# Nanobody design against YbgF

The target is the bacterial Tol-Pal system protein YbgF.

Target sequence: MSACATLPPSARQQGLEDRVALLEKKLQEISAQVEKNRAGVQDQEARINEQRALLDHQIAEKVTSEPPKPVFDPSPGLRTGSATPAAIYREAFGNYASGRFQQAVRGFQAFLERYPDNSYAPNARFWLGESHYALEEFPQALKEFDFLAGMQPPSEKVPESLARMATILNRMQDHARARETAEFLLKTYPESAAAQTLRQSMPELRTP

Starting nanobody, numbered sequentially along the chain: EVQLVESGGGLVQAGGSLRLSCVASGITLRSFRNAWYRQPPGNERDWVATIGLVGTNYADSVKGRFTVSRDNAKNTLYLQMNSLEPEDTATYYCWDEKNNIWGQGTLVTVSS

Computed backbone of the complex, before any changes:
């Protein structure tokens, strides 16, 4: 046929072998990057599923002026040592909602110890405070609510925490600080559900 | 007049310590939350530490090195700063949450 089909001997073959070797190296690099990306996607999917599970539980949560009725249950409460954040949180809140407050305390403490940076750590701390409040452990409850109220950035649980702090301070006979805390809540978060509830239960606290 | 006045700032070498004071007049600090903030040169004001009714909170960058405290008898807020680093260079402000009042600030410069 033509002289164009006849390749130079060693120089052309070496050029093709070098190009094949480069392509094989690039293919290995691409394959490694694809695997790294696949692992990253799986990790993100796990995080999203965990956040959805926590969100679903938060939808069922309600803040009331009085805790559930206490139930005596001598069991340890926390039954899994390796559970996900959502599982630990769900079990702890279930114990709170069922009136098993000592088990709720242990569960929320375990959550906070294991996952102090989880986006639900402020929520766990709030319910830890509620659990202590329901046990009438007022210094411990006050500590948890005060910690939450001082967090940066501010949690959306701050209005409810301030309301509970005012209630606890009143129960501890510290009426001066109870009044100051209630007035700060009413001034700073006037449209919050906590402020509206406080006005109903303490009508002597007027909006300026 | 309600005022917060910071003092105790200055030049210190890395690894050194300083104690900042914030004296309140016209208000009582013991009954609510107070905080320290700092503003590094050319940057926004960052939260440092808060002292509440019963406890304290710290930014991650200062935990274990800084301690906030309050002396009710002297109506004074303190910030003990240990193991100072050049990154701690800033103007430090105290803040009273109840009245939303800031002090004038005290400059801390940490040299390497």
């Amino acid at each position: 046929m033509s002289a164009c089909a006849t390749l130079p001997p060693s120089a052309r073959q070496q050029g093709l072998e070098d190009r094949v070797a480069l392509l094989e190296k690039k293919l290995q690099e691409i394959s490694a990057q694809v695997e790294k990306n696949r692992a990253g996607v799986q990790d993100q999917e796990a995080r999203i599923n965990e956040q959805r599970a926590l969100l679903d539980h938060q939808i069922a949560e309600k803040v009331t002026s009085e805790p559930p009725k206490p139930v005596f249950d001598p069991s340890p409460g926390l039954r899994t040592g390796s559970a996900t954040p959502a599982a630990i949180y769900r079990e702890a809140f279930g114990n709170y909602a069922s009136g098993r407050f000592q088990q709720a305390v242990r569960g929320f403490q375990a959550f906070l110890e294991r996952y102090p940076d989880n986006s639900y750590a402020p929520n766990a701390r709030f319910w830890l405070g509620e659990s202590h409040y329901a046990l009438e452990e007022f210094p411990q409850a006050l500590k948890e609510f005060d910690f939450l109220a001082g967090m940066q950035p501010p949690s959306e649980k701050v209005p409810e925490s301030l309301a509970r702090m005012a209630t606890i301070l009143n129960r501890m006979q510290d009426h001066a600080r109870a009044r100051e805390t209630a007035e700060f809540l009413l001034k700073t978060y006037p449209e919050s559900a906590a402020a509206q509830t406080l006005r109903q239960s303490m009508p002597e606290l007027r909006t300026p | 007049e309600v005022q917060l006045v910071e003092s105790g700032g200055g030049l210190v070498q890395a690894g050194g310590s300083l104690r900042l004071s914030c004296v309140a007049s016209g208000i009582t600090l013991r009954s609510f939350r107070n905080a320290w903030y700092r503003q590094p040169p050319g940057n926004e004001r960052d939260w440092v530490a808060t002292i509440g009714l019963v406890g304290t909170n710290y930014a991650d960058s200062v935990k274990g090195r800084f301690t906030v405290s309050r002396d009710n008898a002297k109506n004074t807020l303190y910030l003990q700063m240990n193991s100072l680093e050049p990154e701690d260079t800033a103007t430090y402000y105290c803040w009273d949450e109840k009245n939303n009042i800031w002090g004038q600030g005290t400059l801390v410069t940490v040299s390497s």

All structures and outcomes here are predictions, with no measured affinities behind them.

Round 1. The binder's Glu97, in CDR3, rests against target Phe184. How does Glu97Leu fare? Result: Predicted affinity decreases, and the variant cannot be placed reliably on the target. Leucine would seem a natural partner for an aromatic ring, so this contact does not explain the loss. The starting design remains the reference, the best so far.

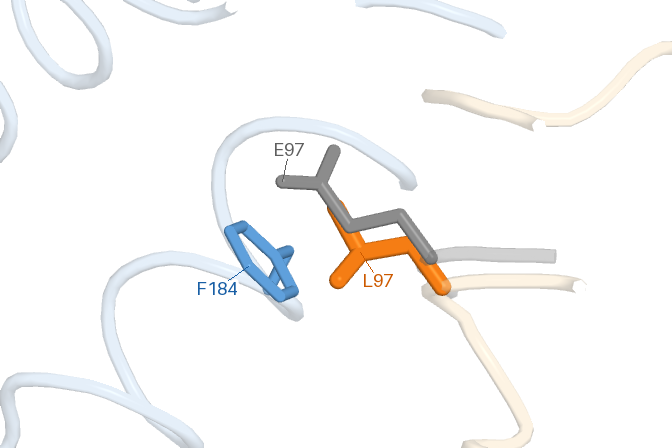
Glu97Leu beside Phe184, with the old side chain gray, the new one orange and target residues blue. Dashes in these pictures mark polar contacts in a single prediction; only those that persist from model to model count as bonds in the text.

Round 2. In CDR2, Asn57 lies against target Phe147 and hydrogen-bonds to its backbone. What does Asn57Asp do? Result: It brings a large predicted loss, with no dependable pose. Aspartate keeps the shape but adds a charge and lacks the amide hydrogens that probably donate the bond.

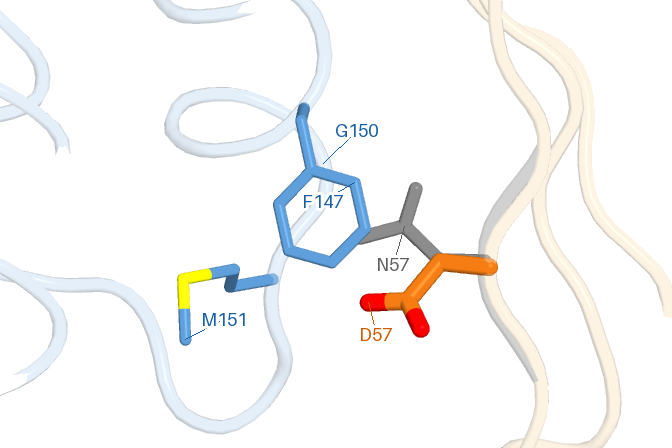
Asn57Asp, laid onto the reference pose, near target Phe147, Gly150 and Met151.

Round 3. In CDR1, Ser31 hydrogen-bonds to target Glu180, and Phe32 touches Thr181 and Phe184. In CDR2, the backbones of Leu53 and Gly55 bond to target Asp146, and Leu53 also meets Met165 and Arg177. What follows from Ser31Thr, Phe32Leu, Leu53Val and Gly55Tyr together? Result: Predicted affinity falls and the pose is uncertain. With both loops altered, no single change can be blamed, and none is kept.

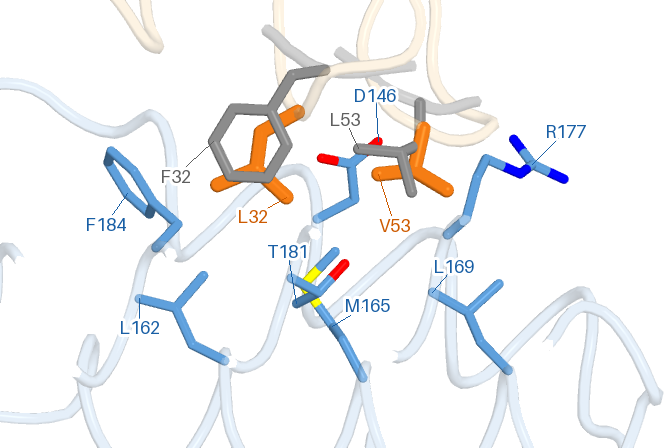
Leu53Val and Phe32Leu among target residues including Asp146, Met165 and Phe184.

Round 4. Gly55 has only its backbone bond to target Asp146. How does Gly55Asn compare? Result: A predicted gain makes this the new reference. Asn55 keeps that bond, adds hydrogen bonds to Asp146 and the Lys143 backbone, and nestles against Lys143 and Phe147. A small amide, able to donate and accept bonds, seems well matched to this stretch of target helix.

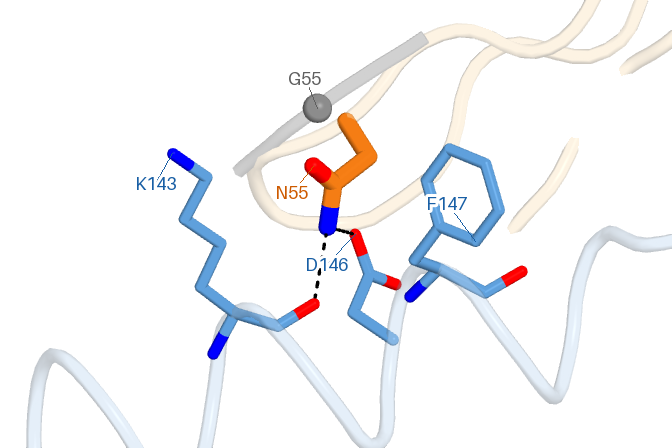
Gly55Asn beside target Lys143, Asp146 and Phe147.

Round 5. Asn57 still bonds to the backbone of target Phe147 and now touches both Phe147 and Gly150. What does Asn57Asp do with Asn55 present? Result: Predicted affinity decreases again, with no reliable placement. Two losses suggest that a carboxylate is a poor substitute for the neutral amide here.

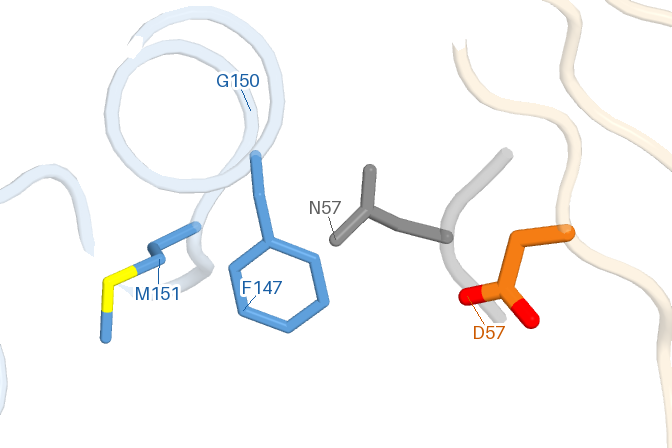
Asn57Asp near target Phe147, Gly150 and Met151.

Round 6. Ser31 now only grazes target Arg177, and Gly52 in CDR2 just brushes Asp146. What is the effect of Ser31Thr with Gly52Phe? Result: The predicted loss is large, and the binding arrangement is unresolved. A ring replacing glycine could crowd CDR2 against the target, though that change is not tested alone.

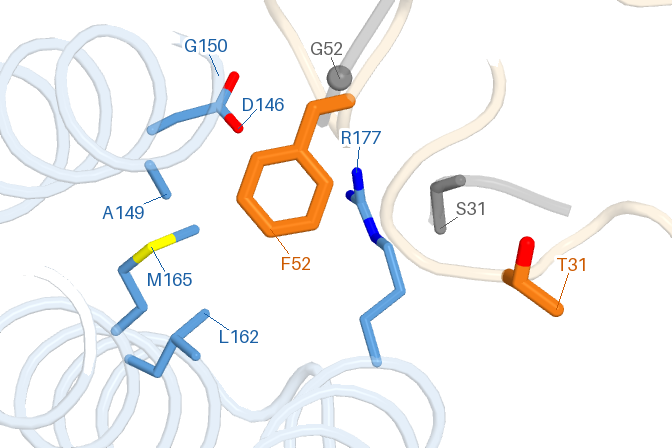
Gly52Phe and Ser31Thr with target residues including Asp146, Gly150 and Arg177.

Round 7. Ser31 makes glancing contact with target Arg177, while Asn55 engages Lys143, Asp146 and Phe147. How do Ser31Asp and Asn55Ile perform? Result: Predicted affinity drops sharply, leaving no trustworthy pose. Isoleucine cannot form side-chain hydrogen bonds, and aspartate may bring negative charge near target Glu180. Either could contribute.

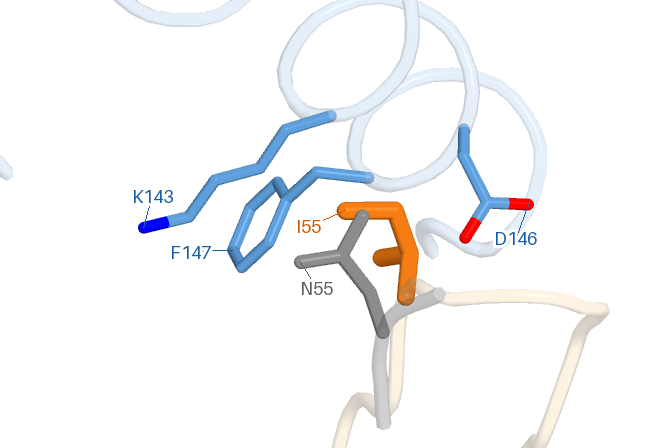
Asn55Ile, laid onto the reference pose, beside target Lys143, Asp146 and Phe147.

Round 8. Lys98, in CDR3, forms a salt bridge with target Glu180. What happens with Lys98Ser? Result: Predicted affinity is essentially unchanged, and the reference stays. Ser98 makes a backbone hydrogen bond with target Lys187, while Asn55 gains packing on Asp146 and Asn57 loses it on Phe147. These exchanges may roughly offset the missing bridge.

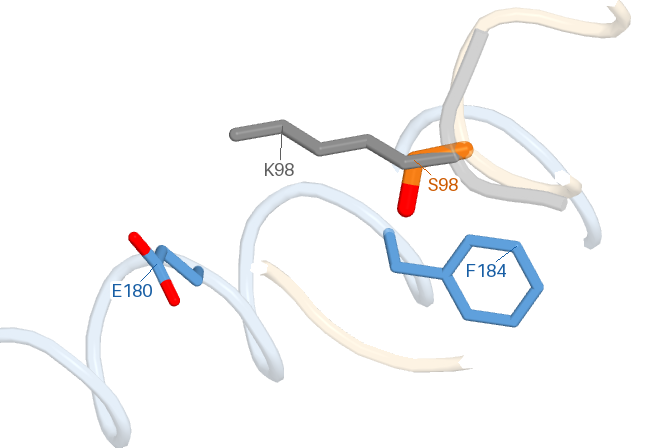
Lys98Ser near target Glu180 and Phe184.

Round 9. Ser31 still has only its faint contact with target Arg177. What does Ser31Arg do? Result: Predicted affinity increases, and the change is carried forward. Arg31 lies along target Ala176, Arg177 and Glu180, while Lys98 gains a salt bridge to Glu183 and a backbone bond with Lys187. The longer side chain probably helps by reaching surface that serine cannot, with a charge that suits Glu180.

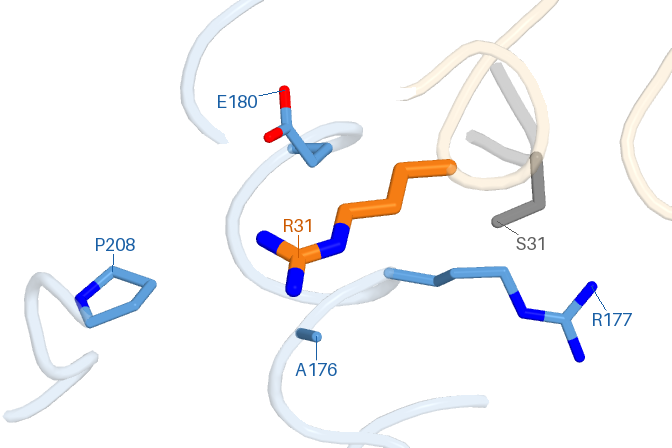
Ser31Arg with target Ala176, Arg177, Glu180 and Pro208.

Round 10. Leu53 touches target Met165 and makes backbone bonds with Asp146 and Arg177, while Asn57 sits against Phe147 and Gly150. How does the pair Leu53Arg and Asn57Leu fare? Result: There is a large predicted loss and no well-defined pose. Arginine would put a charge beside nonpolar Met165 and positive Arg177, and leucine removes the amide at 57. Their effects cannot be separated.

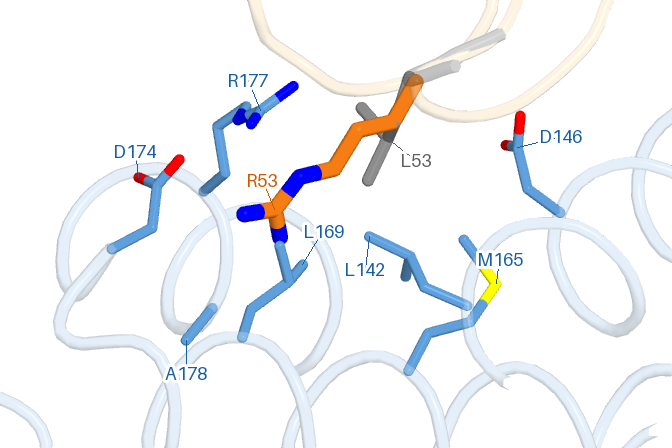
Leu53Arg, laid onto the reference pose, near target residues including Asp146, Met165 and Arg177.

Round 11. Lys98 now forms salt bridges with target Glu180 and Glu183, plus a backbone bond with Lys187. What does Lys98Ser do in this setting? Result: Predicted affinity decreases steeply. Ser98 retains the backbone bond and touches Phe184, but both bridges go, and Arg31 loses its packing on Arg177. The lysine apparently has more to lose than in round 8.

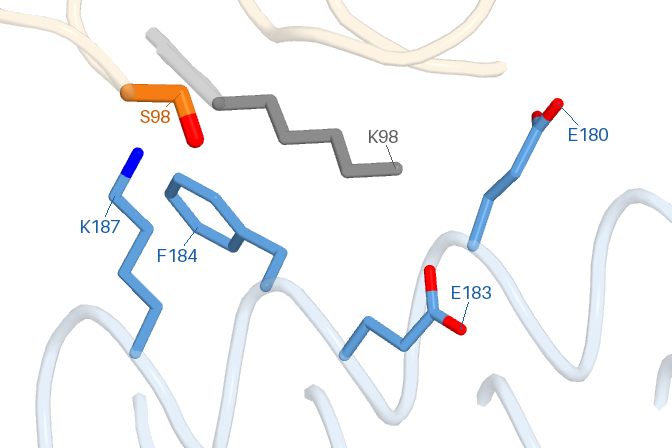
Lys98Ser among target Glu180, Glu183, Phe184 and Lys187.

Round 12. Arg30 in CDR1 skims target Arg177, and Thr50 in CDR2 skims Gly150. Phe32 covers target Glu180, Thr181 and Phe184, and Lys98 holds its two bridges. What comes of Arg30Pro, Phe32Ile, Thr50Ser and Lys98Ser together? Result: The set gives a predicted gain and becomes the reference. Pro30 and Ser50 make no lasting target contact, Ile32 keeps the same three partners, and Ser98 lies against Phe184 and Lys187. Arg33 gains packing on Phe184, Asn55 on Asp146 and Glu97 on Thr188, while Arg31 slips off Arg177 and Val54 off Leu142. Since Lys98Ser alone is harmful on the same reference, its companions seem to compensate, perhaps by reseating the loops around Phe184.

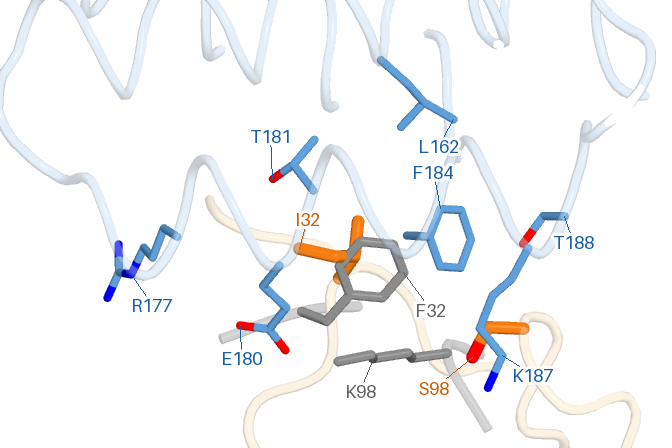
Phe32Ile and Lys98Ser with target residues including Glu180, Thr181, Phe184 and Lys187.

Round 13. Arg33, in CDR1, spans target Ala149 and Phe184. What is the effect of Arg33Ser? Result: A large predicted loss follows. Ser33 touches only Phe184, and a new bond from Asn57 to the Gly150 backbone does not make up the difference. Arginine's reach probably matters, and perhaps its charge, which pairs with target Asp146 in the starting design.

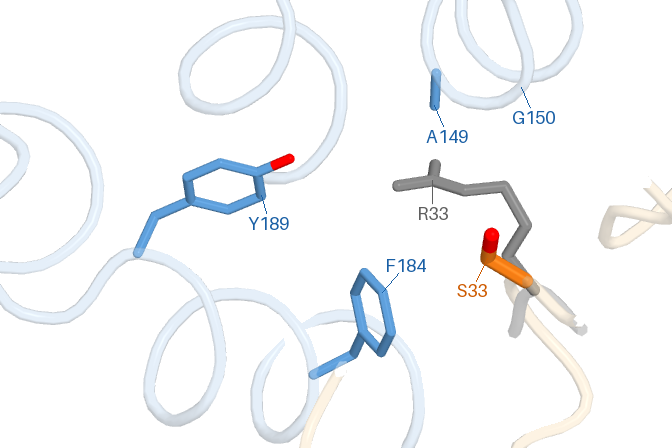
Arg33Ser near target Ala149, Gly150, Phe184 and Tyr189.

Round 14. Ile32 contacts target Glu180, Thr181 and Phe184, and Asn55 bonds to Lys143 and Asp146. How do the reversions Ile32Phe and Asn55Gly compare? Result: Predicted affinity is much lower. Phe32 shifts toward target Leu162 and Met165 while keeping Phe184, and Gly55 retains only the backbone bond to Asp146. Arg33 trades Phe184 for Gly150, Glu97 leaves Thr188, and Val54 regains Leu142. Round 4 suggests that losing the asparagine explains at least part of the decline.

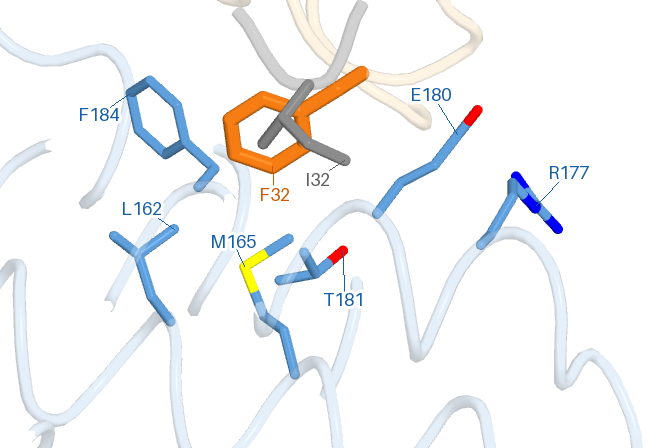
Ile32Phe among target residues including Leu162, Met165 and Phe184.

Round 15. Gly52 lightly touches target Asp146. Nearby, Val54 rests on Lys143 and Asp146, with a backbone bond to the latter. What do Gly52Ala and Val54Leu bring? Result: Predicted affinity decreases. Ala52 brushes Asp146 and Gly150, Leu54 trades Lys143 for Leu142, and Asn55 loses packing on Asp146. Pro30, Arg31 and Asn57 pick up contacts, yet the design fares worse, possibly because extra bulk disturbs the fit of CDR2.

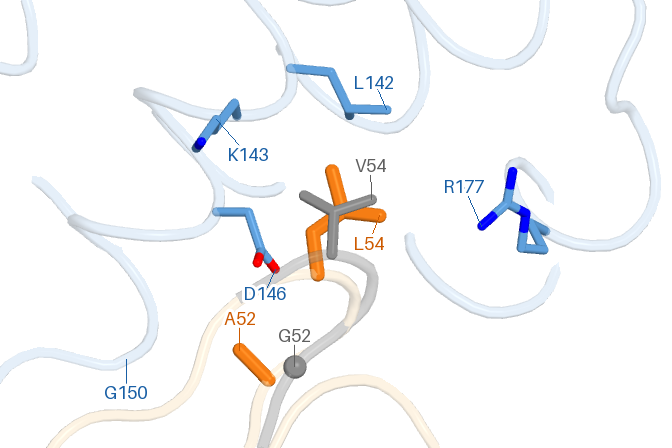
Val54Leu and Gly52Ala with target residues including Leu142, Lys143 and Asp146.

Round 16. Ile32 sits on target Glu180, Thr181 and Phe184, while Asn57 touches Phe147 and Gly150 and bonds to the Phe147 backbone. How do Ile32Val and Asn57Gln fare? Result: Predicted affinity increases, and both are kept. Each new residue retains its predecessor's contacts, with glutamine preserving the amide, and Val54 regains target Leu142. Such similar contacts do not reveal which change helps.

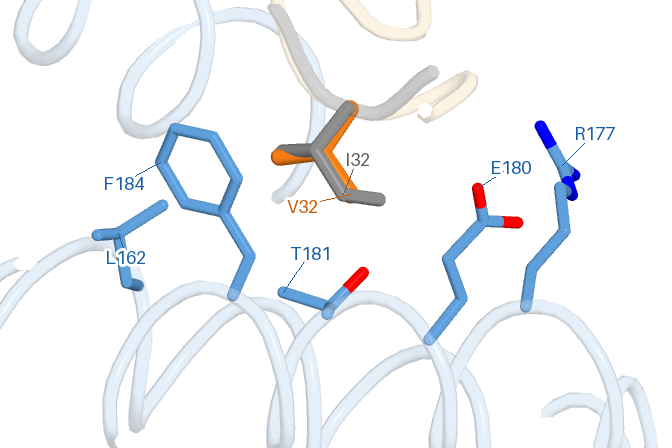
Ile32Val near target residues including Glu180, Thr181 and Phe184.

The best design is that of round 16, with a large predicted gain over the start and a confidently modelled interface. It carries Arg30Pro, Ser31Arg, Phe32Val, Thr50Ser, Gly55Asn, Asn57Gln and Lys98Ser.

Final sequence: EVQLVESGGGLVQAGGSLRLSCVASGITLPRVRNAWYRQPPGNERDWVASIGLVNTQYADSVKGRFTVSRDNAKNTLYLQMNSLEPEDTATYYCWDESNNIWGQGTLVTVSS

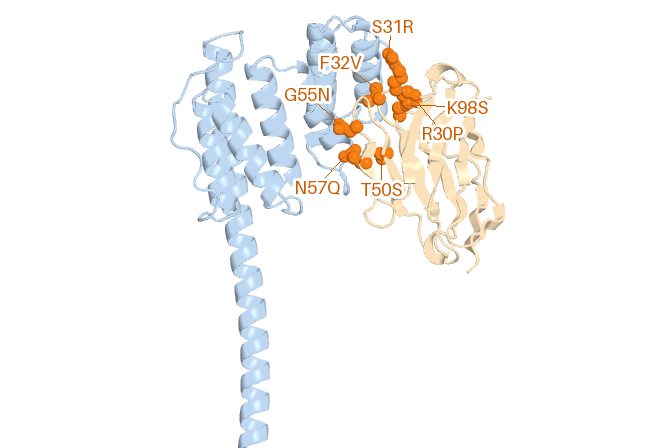
The final complex, with the target pale blue, the binder pale orange and side chains that differ from the start as orange spheres.

The predictions favor a binder that grips two helical patches. Around target Asp146 and Phe147, CDR2 does best with backbone bonds from positions 53 to 55, nonpolar Leu53 and Val54, glycine at 52, and neutral amides at 55 and 57. Around target Glu180 and Phe184, the favored residues are a long, positive Arg31, a compact nonpolar side chain at 32, and Glu97, which also reaches Thr188 and Tyr189. Arg33 links the patches, forming a salt bridge with Asp146 and lying against Phe184. Position 98 depends on its neighbors, and serine there accompanies a gain only alongside other changes.

The predictions argue against aspartate at 57, leucine at 97 and shortening Arg33 to serine. Less certainly, because these changes come only in combinations, they also disfavor bulk at 52 and 54, positive charge at 53, and a nonpolar side chain at 55 or 57.